# Side-Chain Changes in a Nanobody Directed at a TfoX/Sxy Family Protein

## The target surface and the starting binder

The binder covers a patch of its target where exposed aromatic and other nonpolar side chains lie beside a strip of charged ones. The target is a TfoX/Sxy family protein from bacteria, and the sequence may be one domain of it. The binder is a nanobody of 122 residues. Everything said here about structure and binding comes from computation; none of it is measured.

Target sequence: MAQAPDSDFIAHLLEMLEPLGGVSAKRMFGGHGFFRDGLMFGLVADGVFYLKVDQENAADFEEKGLPPFSYEKKDGKVFAMSYRQCPEEALESPLVMKRWAAAAFEAAMRAKQKSPKKPSRTPRNSKP

Starting binder sequence: QVQLVESGGGSAQPGGSLRLSCAVSGSTFNVFGMGWFRQAPGKQRELVARIIRIGDEINYADSVKGRFTISRDNGWNTVYLQSNSLKPEDSAVYYCNVLWLYWRTKKAEDYWGQGTQVTVSS

Predicted starting complex, target first:
């Protein structure tokens, strides 16, 4: 599967994200971050677009086998970020993208406003 | 080699505050996260607070949530821990941590400061 150059891919993603509204992309170390209302809900790294995930929207990604952005420490343990690969059908349809990206933005909002019932839990990617 | 310079530790009374700082030397291109761990005598080193560069995701230990605030400068050169409402059980050596990511291979390493003592009188 051929990868598009980053600038062309970023422009394509902004086009697909148009129905969500108010989206900007910022160059970040290792790729690009995608923002709405100052909140990051998406990420491009190494030519792959990822969307913010929490327990509310994770099932949709899991059903499609969409892998998380993850990293490995030297002991071989793998840590996943709360971002999962965007499904290919969303990359080709602004209406499908709107549904997935809106859910990702809602997950980003929930992460910012975390409930006071319990202190924030450490995600699996925060362990040494 | 990555060098971490910690400051701001010391003694406090219960209910007091301390502000910890940690500066990273050199290029910050690979800095994926920055944070603080602590180790009290006879206990394992535990996470206190961490910011992950992607999305500025912040995580706190349950024991400090609402009392401690982690922050960083725009360039990811310095991480801060504002430690309010200090308790005797917060006494520990506090270690600055940098999570260093090689972006293409997605391999990561932890780098640690030498530690700074925080002592809250009982």
């Amino acid at each position: 599967m051929a990868q598009a150059p980053d600038s062309d891919f970023i422009a394509h993603l902004l086009e697909m994200l148009e129905p969500l509204g108010g989206v900007s992309a910022k160059r970040m170390f290792g790729g690009h971050g995608f923002f709405r209302d100052g909140l990051m809900f998406g990420l491009v790294a190494d030519g792959v677009f990822y969307l913010k995930v929490d327990q509310e929207n994770a099932a949709d990604f899991e059903e499609k086998g969409l892998p998380p952005f993850s990293y490995e420490k030297k002991d071989g343990k793998v840590f996943a970020m709360s971002y999962r690969q965007c499904p290919e059908e969303a990359l080709e349809s602004p209406l499908v993208m709107k549904r997935w990206a809106a859910a990702a933005f809602e997950a980003a909002m929930r992460a910012k406003q975390k409930s006071p019932k319990k202190p924030s839990r450490t995600p699996r990617n925060s362990k040494p | 080699q990555v060098q971490l310079v910690e400051s701001g530790g010391g003694s406090a009374q219960p209910g007091g505050s301390l502000r910890l700082s940690c500066a990273v030397s050199g290029s910050t291109f690979n800095v994926f996260g920055m944070g603080w761990f602590r180790q009290a005598p006879g206990k394992q080193r535990e996470l206190v607070a961490r910011i992950i560069r992607i999305g500025d995701e912040i995580n706190y230990a349950d024991s400090v949530k609402g009392r401690f605030t982690i922050s960083r400068d725009n360039g990811w050169n310095t991480v801060y821990l504002q430690s309010n409402s200090l308790k005797p059980e917060d006494s520990a050596v506090y270690y600055c941590n940098v999570l260093w990511l090689y972006w293409r291979t997605k391999k990561a390493e932890d780098y640690w400061g030498q530690g700074t003592q925080v002592t809250v009188s009982s």

Both chains are numbered sequentially, so the binder's numbers do not follow an antibody numbering scheme.

The nonpolar part of the target patch includes F29, L43, F69, Y71, M81 and Y83. The charged part includes K52, E72 and K73. In the starting model, binder W103 in CDR3 lies against target F29, G30 and F69, while binder F32 in CDR1 covers F69, Y71 and M81. I54 in CDR2 reaches L43, M81 and Y83, and L99 and L101 in CDR3 both touch Y71. Three salt bridges surround this core: binder E57 with target K52, K107 with E72, and D110 with K73. Binder K106 and A108 also form backbone-to-backbone hydrogen bonds with target E72.

Each variant below is compared with the best design so far, which at first is the starting binder.

## L99A/A108G

The L99A/A108G variant is predicted to engage the target far less strongly than the best design so far, which stays unchanged. Both mutations are in CDR3. L99 and A108 each rest on target Y71, and A108 also shares a backbone hydrogen bond with E72. The variant has no reliably modelled pose, so its new contacts cannot be read. Both mutations trim nonpolar surface facing Y71, which may contribute, but the pair does not show which one matters.

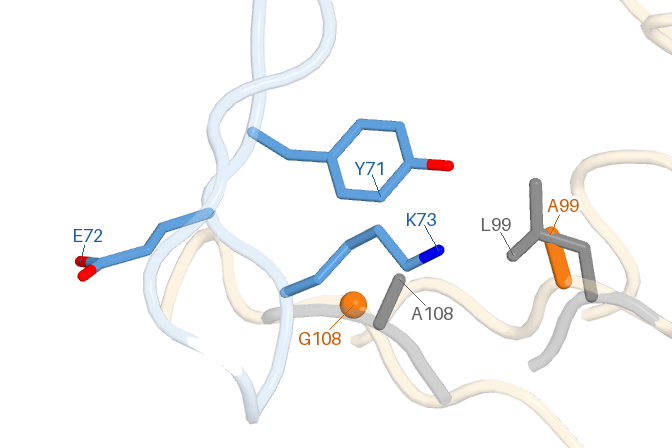
Close-up of L99A/A108G with target residues Y71, E72 and K73; the old side chains are gray, the new ones orange and the target's residues blue. Each close-up shows one of several predicted models, with close polar atoms joined by dashes; a bond that most other predictions lack is treated as absent in the text.

## W103F/A108G

Bottom line on W103F/A108G: much poorer predicted binding, and neither mutation is kept. W103, in CDR3, covers target F29, G30 and F69, and A108 lies by Y71 and E72. Again the model settles on no trustworthy placement. Phenylalanine stays aromatic but is smaller than tryptophan, so lost coverage is one possible reason. The change at A108 is equally open to suspicion.

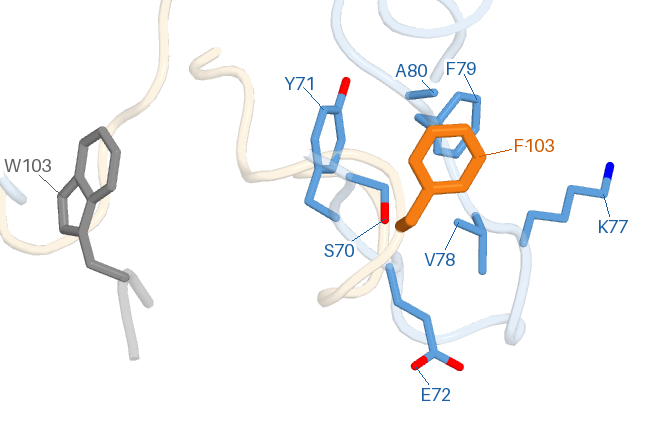
Close-up of W103F, laid onto the earlier design's pose, with target residues including S70, Y71, E72 and F79.

## K107R/A108G

Where K107R/A108G is made, this binder's predicted affinity slips badly, and the best design so far stands. K107, in CDR3, forms a salt bridge with target E72, and its neighbor A108 meets the same residue through its backbone. Arginine keeps the positive charge, so loss of charge cannot be the explanation. With no dependable pose for the variant, the contacts leave the cause open.

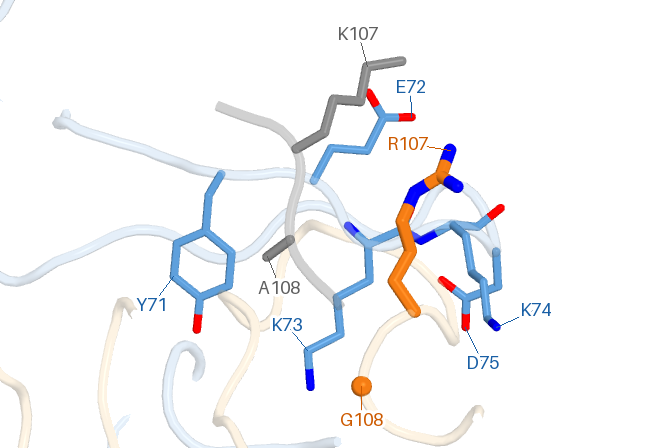
Close-up of K107R/A108G, laid onto the earlier design's pose, with target residues Y71, E72, K73, K74 and D75.

## N59R/A108P

The N59R/A108P variant is predicted to engage the target far less strongly than the best design so far, and it is set aside. N59, in CDR2, only grazes target R121 and T122, whereas A108 in CDR3 has its backbone hydrogen bond with E72. The new pose is too uncertain to interpret. Proline cannot offer all the backbone hydrogen bonding that alanine can, which makes it a likely poor fit here, though arginine's effect is not separated from it.

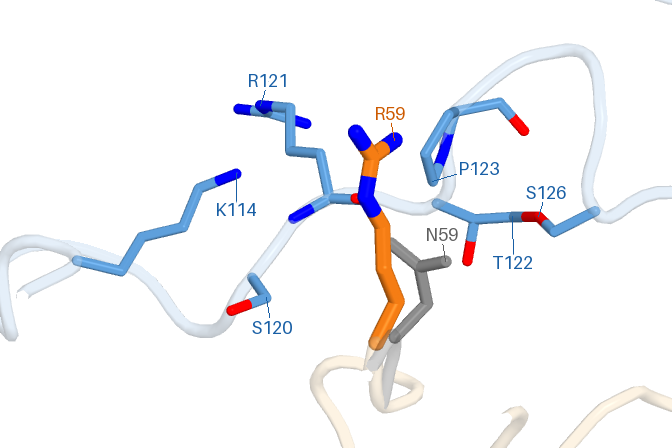
Close-up of N59R, laid onto the earlier design's pose, with target residues including K114, R121, T122 and P123.

## I54M/K107Y

Bottom line on I54M/K107Y: far poorer predicted binding, with no change to the best design so far. I54, in CDR2, sits among target L43, M81 and Y83, and K107 forms its salt bridge with E72. No confident model shows what replaces these contacts. Methionine remains nonpolar, but tyrosine lacks lysine's positive charge, so a lost salt bridge is a reasonable suspicion.

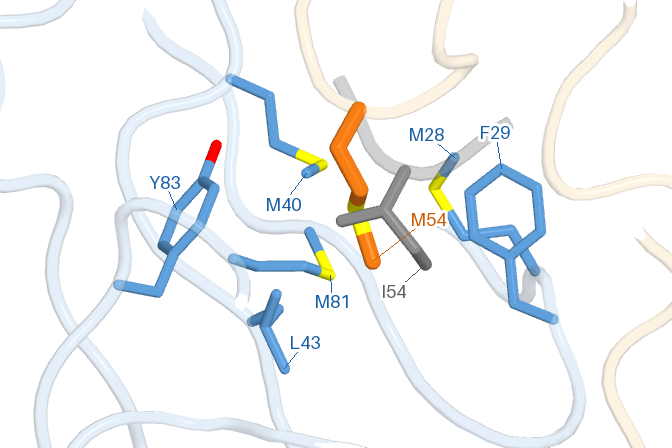
Close-up of I54M with target residues M28, F29, M40, L43, M81 and Y83.

## I52L/G55E

Where I52L/G55E is made, this binder's predicted affinity climbs, and both mutations are carried forward. Both lie in CDR2. Residue 52 touches target M81 as isoleucine and still does as leucine. G55 merely brushes M40 and Y83, but E55 forms a salt bridge with K52, lies against M81, and hydrogen-bonds to both the side chain and the backbone of S82.

The binder also shifts: D56 gains a salt bridge with K52 as E57 gives one up. Glutamate's negative charge suits K52, so E55 probably helps, although the two mutations are tested only together.

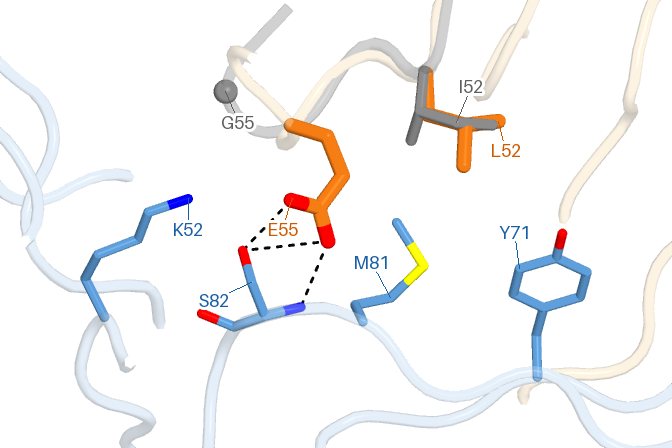
Close-up of I52L/G55E, with the old binder laid onto the new pose, and target residues K52, Y71, M81 and S82.

## D56N/K106G

The D56N/K106G variant is predicted to engage the target far less strongly than the best design so far, so D56 and K106 remain. In CDR2, D56 has a salt bridge with target K52, touches A111 and makes a backbone hydrogen bond to S115; N56 keeps only the last. In CDR3, K106 hydrogen-bonds to Y50 and lies along F69 and S70. G106 loses all of that but retains the backbone pairing with E72.

The pose moves as well, and L52 leaves M81. Asparagine has no charge to offer K52 and glycine has no side chain, so both changes plausibly weaken the predicted interface.

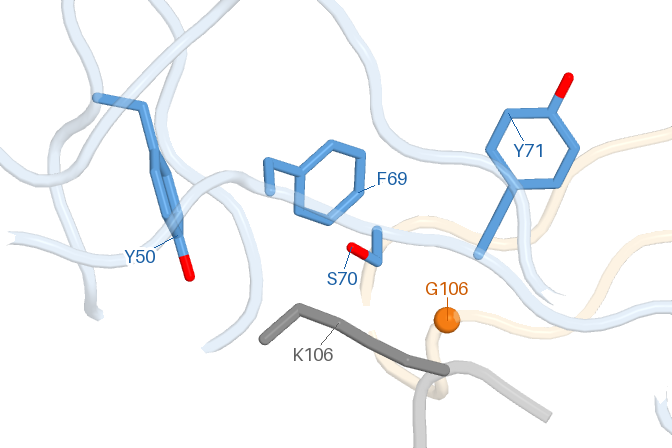
Close-up of K106G with target residues Y50, F69, S70 and Y71.

## L99V/W103Y

Bottom line on L99V/W103Y: much poorer predicted binding, and the best design so far holds. Both positions are in CDR3, L99 against target Y71 and W103 against F29, G30 and F69. The variant yields no reliable pose. Tyrosine brings a polar hydroxyl to a largely nonpolar region, which may be unfavorable, but valine's smaller side chain could matter too.

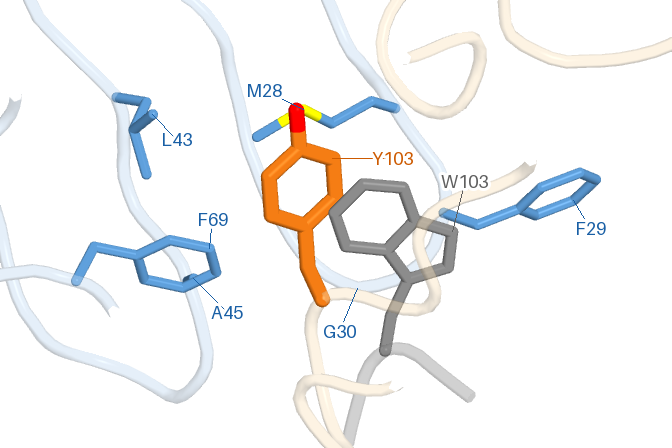
Close-up of W103Y with target residues M28, F29, G30, L43, A45 and F69.

## F32H/W103F

Where F32H/W103F is made, this binder's predicted affinity climbs, and H32 and F103 join the best design so far. In CDR1, F32 covers target F69, Y71 and M81, while H32 sits on F29 instead. In CDR3, W103 touches F29, G30 and F69. F103 reaches F29, G31, L43, A45 and F69, and adds a backbone-to-backbone hydrogen bond with F29.

The pose shifts, costing binder F29 its contacts with target F29 and G30, and L52 its contact with M81. The smaller, fully nonpolar phenylalanine seems to suit this region. W103F fares badly beside A108G in the starting binder, so its effect depends on its partner, its background or both.

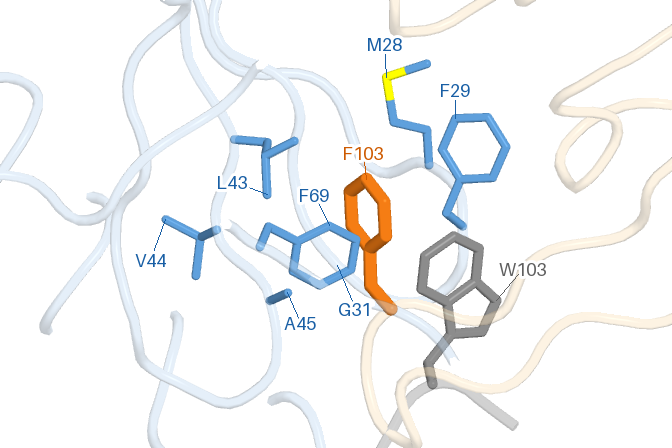
Close-up of W103F with target residues including M28, F29, L43, A45 and F69.

## F29L/D110Y

The F29L/D110Y variant is predicted to engage the target far less strongly than the best design so far, and neither mutation is retained. Binder F29, in CDR1, makes only light contact with target M28 and F29. D110, in CDR3, forms a salt bridge with K73. The variant's pose is not dependable, but tyrosine lacks aspartate's negative charge, so losing the attraction to K73 is a plausible cause.

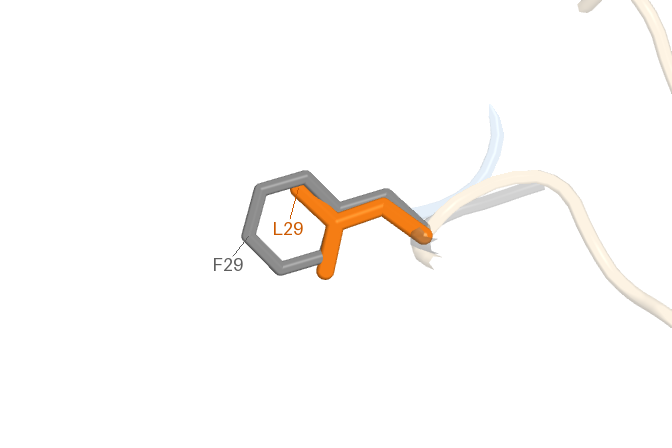
Close-up of F29L, laid onto the earlier design's pose; no target residue is close enough to be drawn.

## Y102N/A108G

Bottom line on Y102N/A108G: improved predicted binding, with both mutations carried forward. In CDR3, residue 102 only skims target F29, whether tyrosine or asparagine. G108 gives up alanine's contact with Y71 but keeps the backbone hydrogen bond with E72. Elsewhere, binder R53 gains contact with F29.

These modest differences do not fully explain the gain. They do show that A108G, present in three much weaker predicted variants of the starting binder, can be accommodated in this later background.

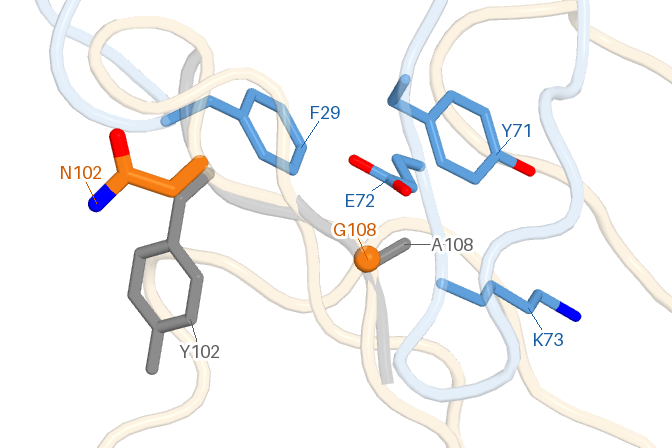
Close-up of Y102N/A108G with target residues F29, Y71, E72 and K73.

## F29D/I58K

Where F29D/I58K is made, this binder's predicted affinity is roughly preserved; with no gain, the best design so far is kept. Binder F29, in CDR1, rests on target M28, while D29 barely meets M28 and F29. I58, in CDR2, touches P116, and K58 makes no lasting contact. Two small nonpolar contacts fade at little net cost, so these positions appear to contribute modestly, unless opposing effects cancel.

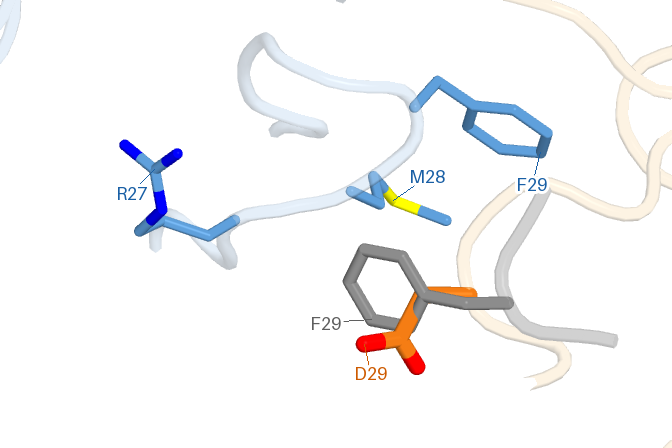
Close-up of F29D with target residues R27, M28 and F29.

## V31I/I58T

The V31I/I58T variant is predicted to engage the target less strongly than the best design so far, which remains in place. In CDR1, residue 31 grazes target F29 both before and after. In CDR2, T58 still touches P116, as I58 does. The listed contacts therefore do not account for the decline.

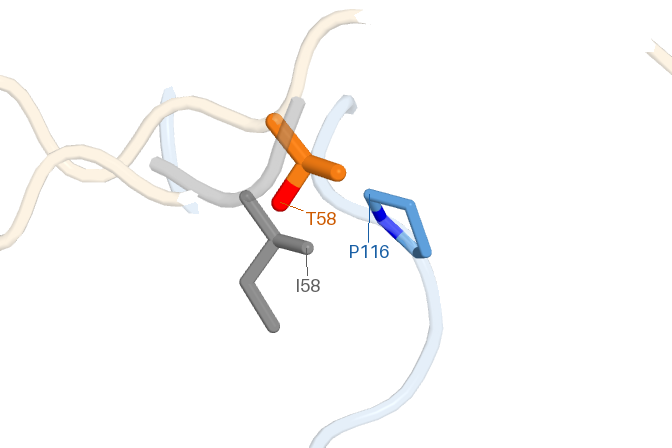
Close-up of I58T with target residue P116.

## L101I/D110S

Bottom line on L101I/D110S: far poorer predicted binding, and L101 and D110 stay. Both are in CDR3. L101 lies against target F29, Y71 and M81, and D110 holds its salt bridge with K73. The model offers no firm pose for the variant. Serine is uncharged and cannot replace that salt bridge, a likely weakness, while the part played by isoleucine remains unresolved.

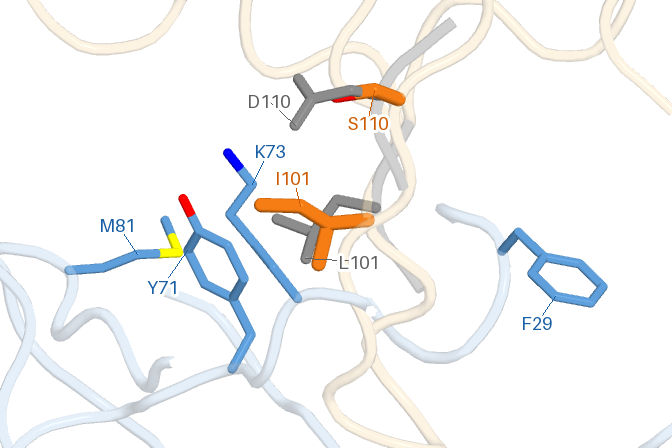
Close-up of L101I/D110S with target residues F29, Y71, K73 and M81.

## G33I/I58T

Where G33I/I58T is made, this binder's predicted affinity slips, and neither mutation is adopted. G33, in CDR1, has no steady target contact, but I33 reaches target F79. H32 also gains contacts with Y71 and F79, including a hydrogen bond to Y71. T58 stays on P116.

In exchange, R53 leaves F29, and E55 loses both its salt bridge with K52 and its hydrogen bond to the backbone of S82. The lost charge pairing may outweigh the added contacts.

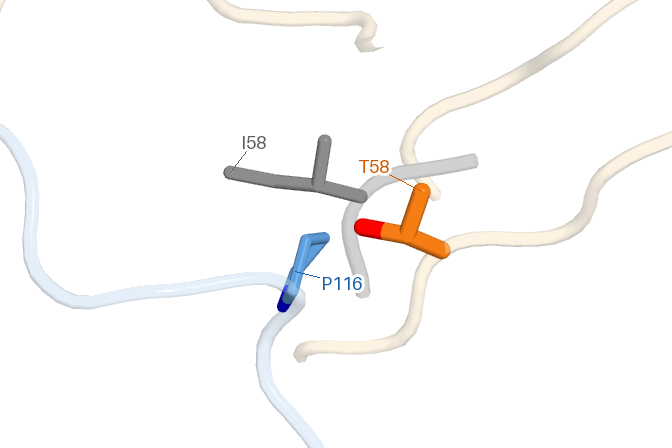
Close-up of I58T with target residue P116.

## K107Y/E109W

The K107Y/E109W variant is predicted to engage the target less strongly than the best design so far, so K107 and E109 are kept. In CDR3, K107 has its salt bridge with target E72. Y107 instead spreads over E72, K73 and K74 and hydrogen-bonds to the backbone of K74. E109 only skims K74, and W109 has no steady contact. Tyrosine's broader contact may not make up for the lost charge pairing with E72.

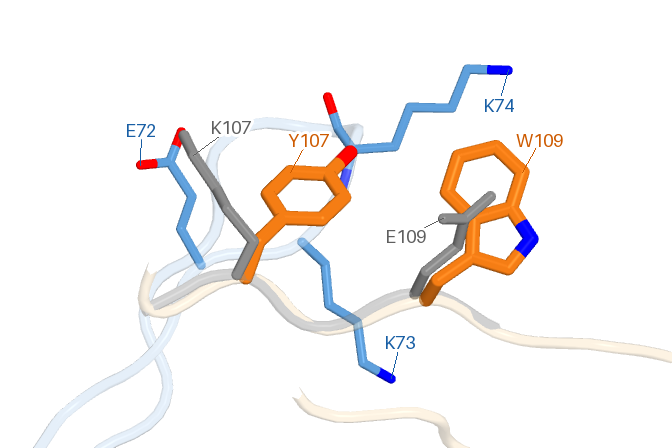
Close-up of K107Y/E109W with target residues E72, K73 and K74.

## E55T/L101F

Bottom line on E55T/L101F: much poorer predicted binding, and the best design so far is unchanged. E55, in CDR2, pairs with target K52, lies on M81 and S82, and hydrogen-bonds to S82. L101, in CDR3, touches F29, Y71 and M81. The variant's pose cannot be trusted. Threonine has no negative charge for K52, a probable loss, but the larger phenylalanine at 101 may contribute as well.

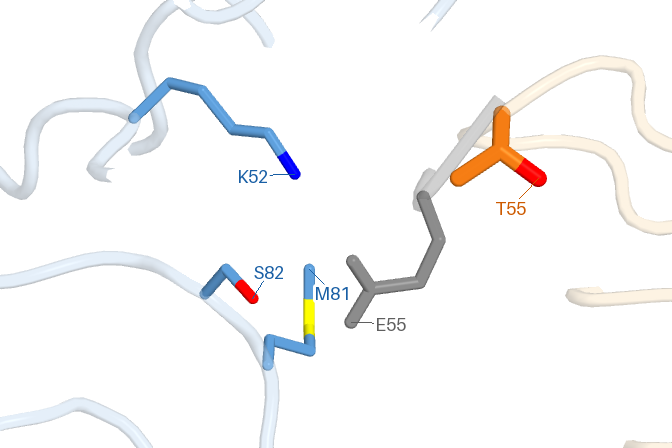
Close-up of E55T with target residues K52, M81 and S82.

## The best design overall

The best design overall is the starting binder with F32H/I52L/G55E/Y102N/W103F/A108G. Its predicted binding is far better than the starting binder's, and its modelled interface is confident.

Final binder sequence: QVQLVESGGGSAQPGGSLRLSCAVSGSTFNVHGMGWFRQAPGKQRELVARILRIEDEINYADSVKGRFTISRDNGWNTVYLQSNSLKPEDSAVYYCNVLWLNFRTKKGEDYWGQGTQVTVSS

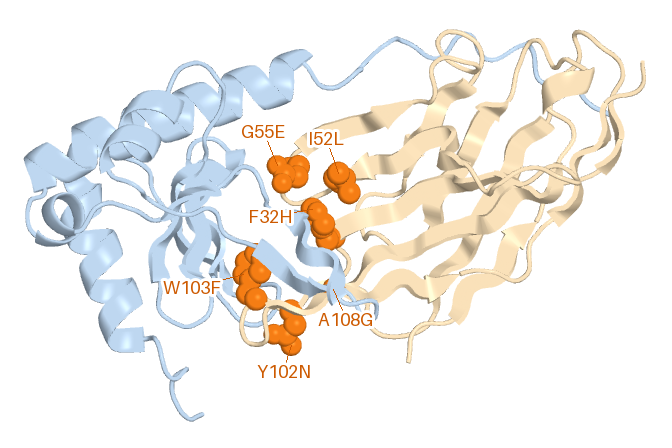
The whole final complex, with the target pale blue, the binder pale orange and the side chains that differ from the start shown as orange spheres.

## What this target wants from a binder

The predictions favor a nonpolar center framed by matched charges. Binder F103 serves the center, against target F29, L43, A45 and F69. Tryptophan also works there in the earlier designs, while tyrosine appears only in a much weaker predicted variant. L101 and I54 fill in around F29, M81 and Y83. Even nonpolar replacements at these two positions, and at L99, coincide with large predicted losses, so leucine or isoleucine as found is the safer choice. Each was changed alongside another residue, however, so none of those losses is assigned.

At the rim, the predictions favor a negative side chain at 55 for target K52 and S82, a negative one at 110 for K73, and lysine at 107 for E72. Uncharged replacements at all three accompany weaker predicted binding. Arginine at 107 also does poorly beside A108G, so positive charge alone may not be enough. K106 is best left as lysine, since glycine there coincides with a large loss.

Position 108 needs a backbone that can pair with E72: glycine is acceptable in the later background, whereas proline is a poor prospect. Positions 29 and 58 look more forgiving, as F29D/I58K changes little, but I58T appears in two weaker predicted variants. The main things to avoid are removing charges that face K52, E72 or K73, and assuming that a mutation will behave the same way in every background.